An arginine on a loop of thioredoxin-like protein 4B is the landmark of the site considered here. It follows an aspartate and a phenylalanine, and an adjoining helix adds both acidic and hydrophobic side chains. The binder is a nanobody, numbered sequentially along its chain rather than by an antibody convention. All structures and outcomes below are computed predictions, unverified by experiment.

Target sequence: MSYLLRGLETKLDIDAAITQTKDKVLVLRFGRTQDAVCMQMDDILAKCEIELGRMASIYTIDTDIDEVEIYCQYFDISLIPSTVFYFNGQHMKVDFRTPDHTKFVGAFYEKQDCIDLIEVSFDCMRSCIMGF

Starting nanobody: EVQLVESGGGTVQPGGSLRLSCEVSGTFYRMIRSGWDRQAPGKQRELVATIIFRTIINYADSVKGRFAISRDKDKNTVYLEMNNLKPEDTAVYYCDVGAFLRRSGEQVRSWGQGTQVTVSS

The landmark, target R97, initially forms salt bridges with the binder's D37 and D96. CDR1 spans the target's loop and helix, CDR2 lies over target F96, F108 and D113, and CDR3 reaches from target K93 to C124. Each variant is built on, and compared with, the working design, the best found up to that point.

## Variant 1: Y29K and R103K

The sequence containing Y29K and R103K is predicted to bind more loosely. In CDR1, Y29 had packed on target V120 and hydrogen-bonded to D123, which K29 only grazes. In CDR3, R103 had formed a salt bridge with the same aspartate, whereas K103 finds no steady partner. Positive charge alone appears insufficient to hold target D123.

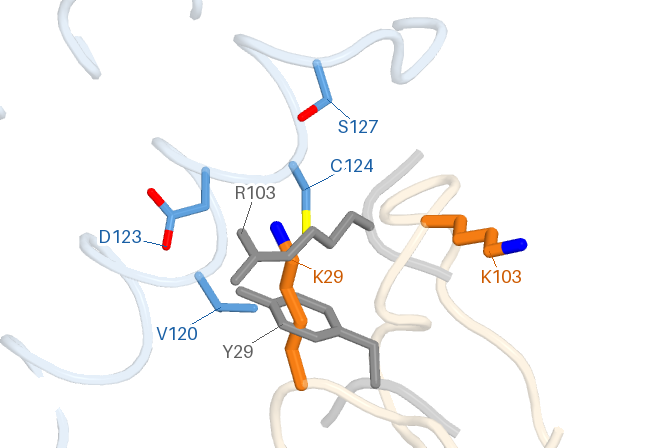
Y29K and R103K near target V120, D123, C124 and S127, with old side chains in gray, new ones in orange and target residues in blue. Throughout, dashed lines are the polar contacts of just the one model drawn; the text counts only contacts that most of the models share.

## Variant 2: R33S and R102H

Predicted affinity improves after R33S and R102H. In CDR1, R33 had formed a salt bridge with target D95, but also brought its positive charge close to target R97. The small serine hardly reaches either, and binder R109 takes over the bridge to D95. CDR3 position 102 only brushes target C124 before and after. Less crowding of positive charge is a plausible explanation, although neither substitution is tested alone. Both enter the working design.

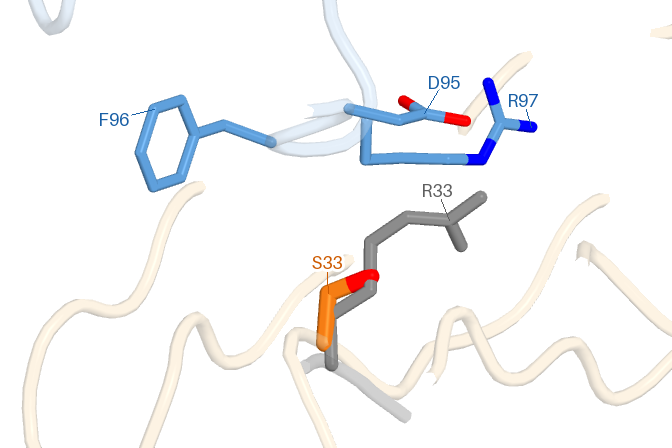
R33S beside target D95, F96 and R97.

## Variant 3: I52N and R109E

Swap in I52N and R109E, and the model gives a far weaker binder. No reliable pose emerges, so only the former contacts can guide us. I52 in CDR2 had packed on target F96, and R109 in CDR3 had paired with target D95 while lying against R97. Asparagine offers the ring a polar neighbor, and glutamate might repel the aspartate.

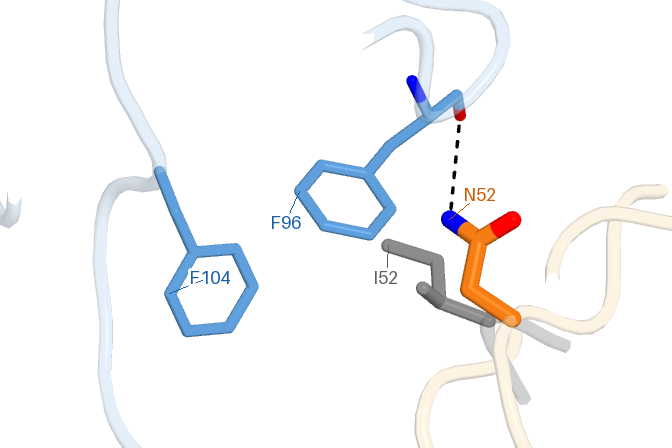
I52N with target F96 and F104.

## Variant 4: I56F and R109K

As a result of I56F and R109K, much of the predicted affinity is lost, and the binder cannot be placed with confidence. I56 in CDR2 had rested on target F104 and F108, where a rigid ring may be too bulky. Lysine keeps the charge of R109 but lacks its flat, hydrogen-bonding guanidinium group. Either change could be responsible.

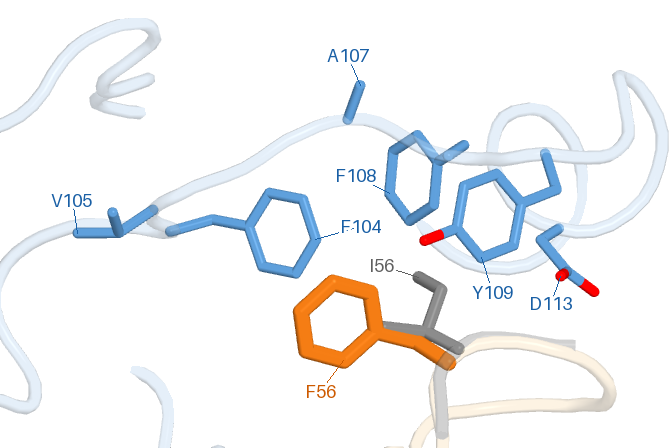
I56F among target F104, F108 and Y109.

## Variant 5: I57T and R109T

With I57T and R109T, computed affinity worsens sharply, and the pose is again uncertain. I57 in CDR2 had no lasting contact with the target. Suspicion therefore falls on position 109, where a short, neutral threonine cannot reproduce the salt bridge to target D95, though an indirect effect of I57T remains possible.

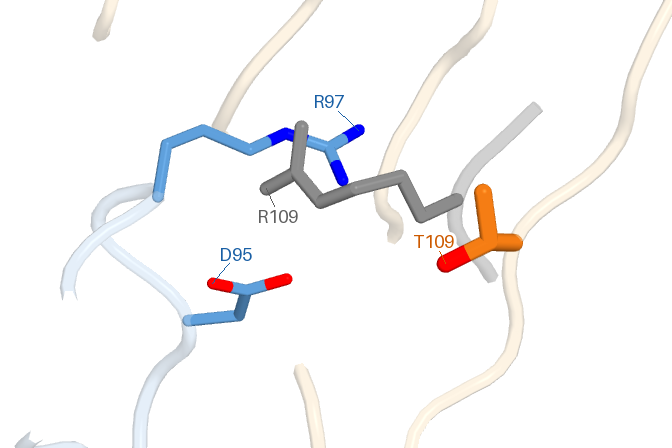
R109T near target D95 and R97.

## Variant 6: F53Y and T55L

In the modelled complex, the CDR2 pair F53Y and T55L reduces affinity. Y53 keeps the phenylalanine's packing on target D113 and L117 but loses F96. L55 still touches target E110, yet the hydrogen bonds that T55 made to D113 through its side chain and backbone are gone. Leucine has no hydroxyl, so the loop has probably lost a polar anchor.

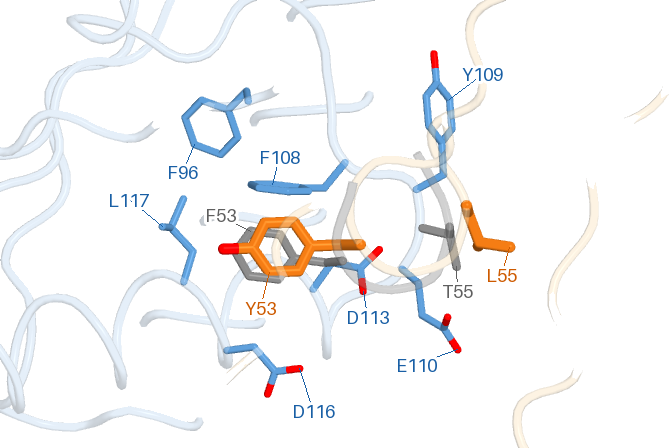
F53Y and T55L with target F96, E110, D113 and L117.

## Variant 7: I52L and R109P

The sequence containing I52L and R109P is expected to bind less tightly. L52 retains target F96 and adds F104, but P109 keeps none of the arginine's contacts. The binder shifts, breaking the salt bridge from its D37 to target R97 and the hydrogen bond from its Y29 to target D123. The added hydrophobic packing apparently cannot offset these losses.

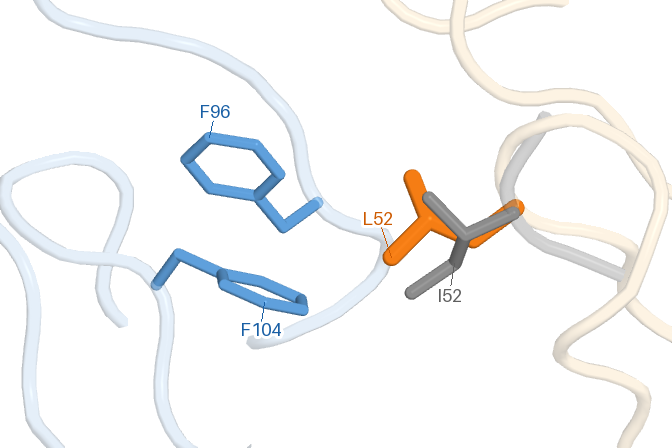
I52L against target F96 and F104.

## Variant 8: R30K and F53L

Modelled affinity rises after R30K and F53L. In CDR1, K30 preserves the arginine's salt bridge to target D116 and its packing on V120, and now packs on D116 too. L53 stays on target D113 while trading F96 and L117 for F108, and binder F100 gains contact with target M92. A flexible leucine may fit this surface better than a ring, but the substitutions share the credit. Both are carried forward.

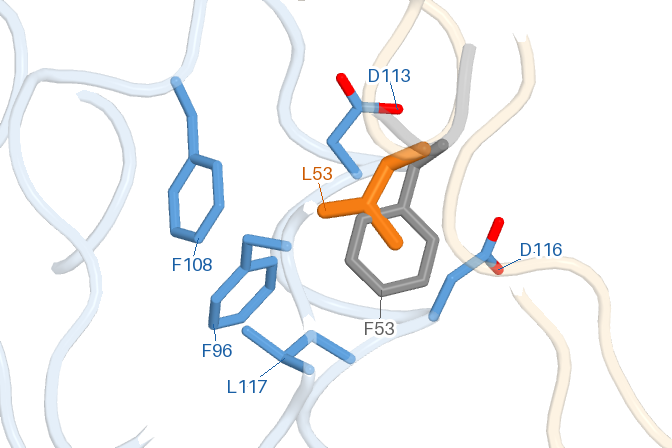
F53L among target F96, F108, D113 and L117.

## Variant 9: Y29F and F100P

Introduce Y29F and F100P, and the binder is predicted to weaken. F29 keeps the tyrosine's packing and adds target I129, but has no hydroxyl for D123. F100 in CDR3 had covered target M92, V94, V120 and C124. In the shifted pose, P100 instead touches target F96 and L117 and makes a backbone hydrogen bond with D95, while binder R103 loses its bridge to D123. The new contacts seem a poor exchange for a well-seated aromatic ring and the bonds to D123.

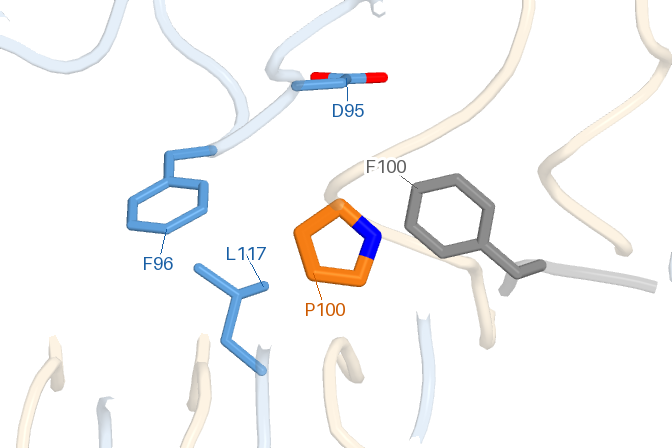
F100P with target D95, F96 and L117, the old binder superimposed on the new pose.

## Variant 10: Y29S and R109D

Y29S and R109D together bring a large loss of computed affinity. Neither new residue holds a steady contact. Serine is probably too short to reach target V120, D123 and C124 as tyrosine did, and aspartate reverses the charge that paired with target D95. The pose moves, and binder K30 also parts from target D116.

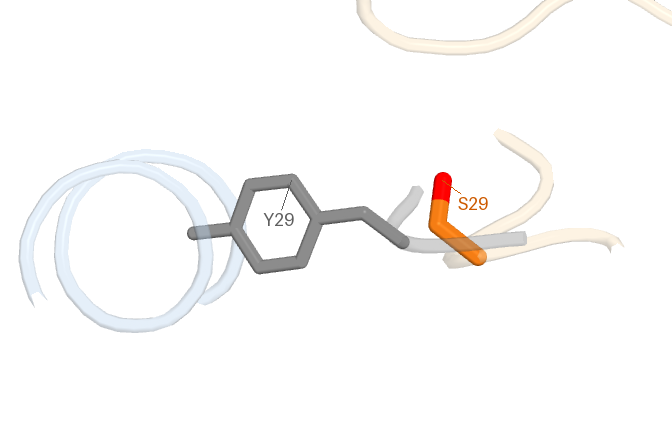
Y29S, with the old binder superimposed on the new pose and no target residue close enough to draw.

## Variant 11: S33E and I52E

With S33E and I52E, predicted affinity declines. E33 packs on target F96 and R97, which serine did not, but forms no salt bridge with the arginine. E52 stays against target F96, while binder F100 loses target M92 and V94. Placing carboxylates against an aromatic ring likely costs them their water without supplying a charged partner.

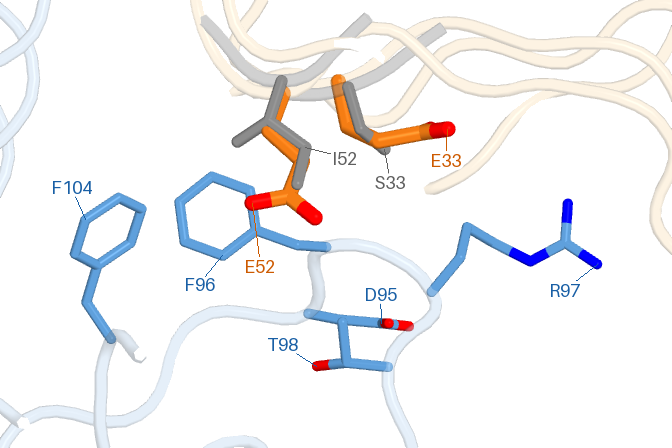
I52E and S33E around target D95, F96 and R97.

## Variant 12: I52V and I56D

For the modelled complex, the pair I52V and I56D is roughly affinity-neutral. V52 maintains the packing on target F96. D56 gives up the isoleucine's contacts with target F104 and F108, keeping only Y109. That loss has little apparent cost, which suggests that position 56 need not be hydrophobic. The working design is unchanged.

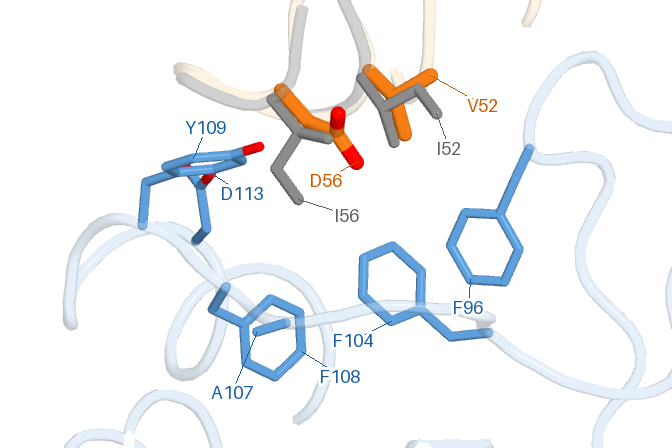
I56D and I52V near target F96, F104, F108 and Y109.

## Variant 13: S104R and R109S

The sequence containing S104R and R109S is predicted to bind far more loosely. S104 in CDR3 had only skimmed target C124 and C128, and neither R104 nor S109 engages the target steadily. The binder shifts, separating its Y29 from a hydrogen bond with target D123 and its K30 from target D116. An arginine elsewhere in the loop seems no replacement for the one facing target D95.

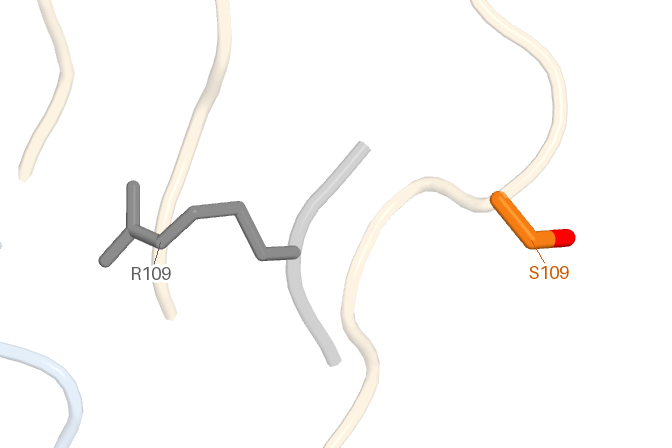
R109S, with the old binder overlaid on the new pose and no target residue near enough to show.

## Variant 14: R54A and G105A

Expected affinity increases after R54A and G105A. In CDR2, A54 retains the backbone hydrogen bond to target D113 but gives up the arginine's packing on Q112 and D113 and its salt bridge with D116. CDR3 position 105 remains at the fringe of target C124. The contacts do not explain the gain, although replacing glycine with alanine might stiffen the loop. Both substitutions join the working design.

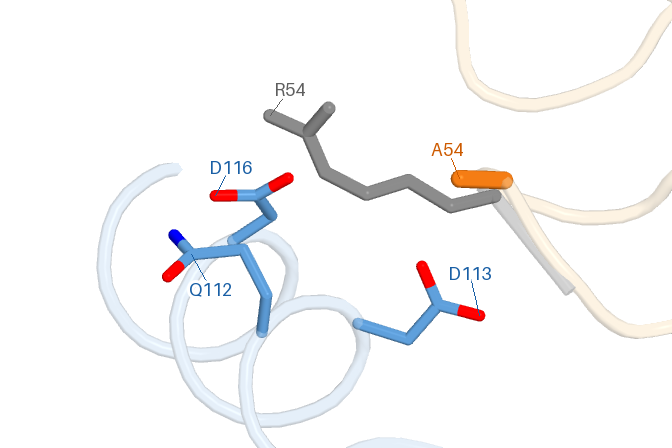
R54A beside target Q112, D113 and D116.

## Variant 15: T55V and H102F

Swap in T55V and H102F, and the predicted binder is much weaker, with no dependable pose. H102 had scarcely met target C124, whereas T55 had packed on target E110 and hydrogen-bonded to D113. Valine has nearly the shape of threonine but lacks its hydroxyl. As with T55L, that absence is a likely cause, though H102F may contribute.

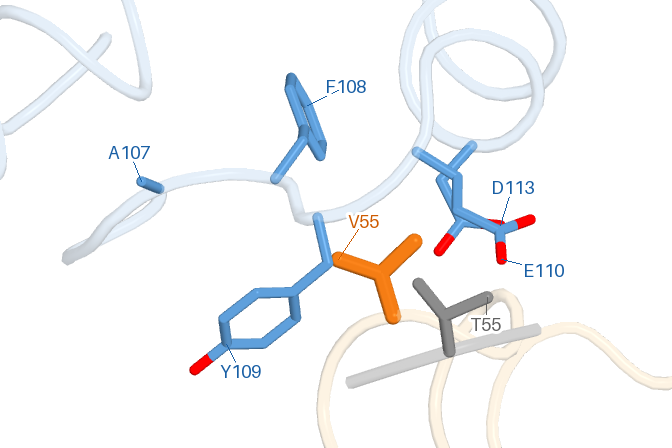
T55V with target F108, Y109, E110 and D113, the variant superimposed on the earlier design's pose.

## The resulting design

The best design is variant 14, which carries R30K, R33S, F53L, R54A, R102H and G105A. It is predicted to bind far better than the starting nanobody, with a confidently modelled interface.

Final nanobody: EVQLVESGGGTVQPGGSLRLSCEVSGTFYKMISSGWDRQAPGKQRELVATIILATIINYADSVKGRFAISRDKDKNTVYLEMNNLKPEDTAVYYCDVGAFLHRSAEQVRSWGQGTQVTVSS

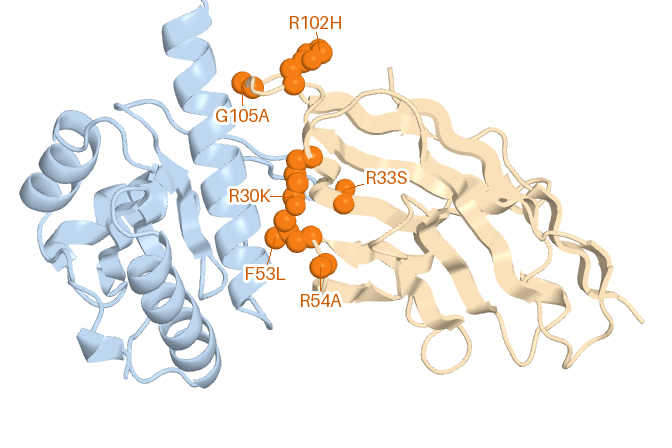
The final complex, with the target in pale blue, the binder in pale orange and side chains that differ from the start as orange spheres.

## What the target asks of a binder

The predictions favor precisely placed partners for the target's aspartates: binder R109 for D95, T55 for D113, K30 for D116, and Y29 with R103 for D123. Every variant that replaces R109, T55 or Y29 fares worse, although each also carries a second substitution. Target R97 is met by the binder's D37 and D96, with a small, neutral residue nearby at position 33.

For the hydrophobic surfaces, the predictions favor binder F100 over target M92, V94, V120 and C124, isoleucine or valine at position 52 against target F96, and leucine at position 53 against target F108. Position 54 needs only its backbone, and position 56 appears fairly tolerant. The changes to avoid, on these predictions, are polar or acidic residues against target F96, a bulky ring at binder position 56, proline in place of F100, and loss of the hydroxyls at positions 29 and 55. Even lysine should not be assumed to stand in for the binder's R103 or R109.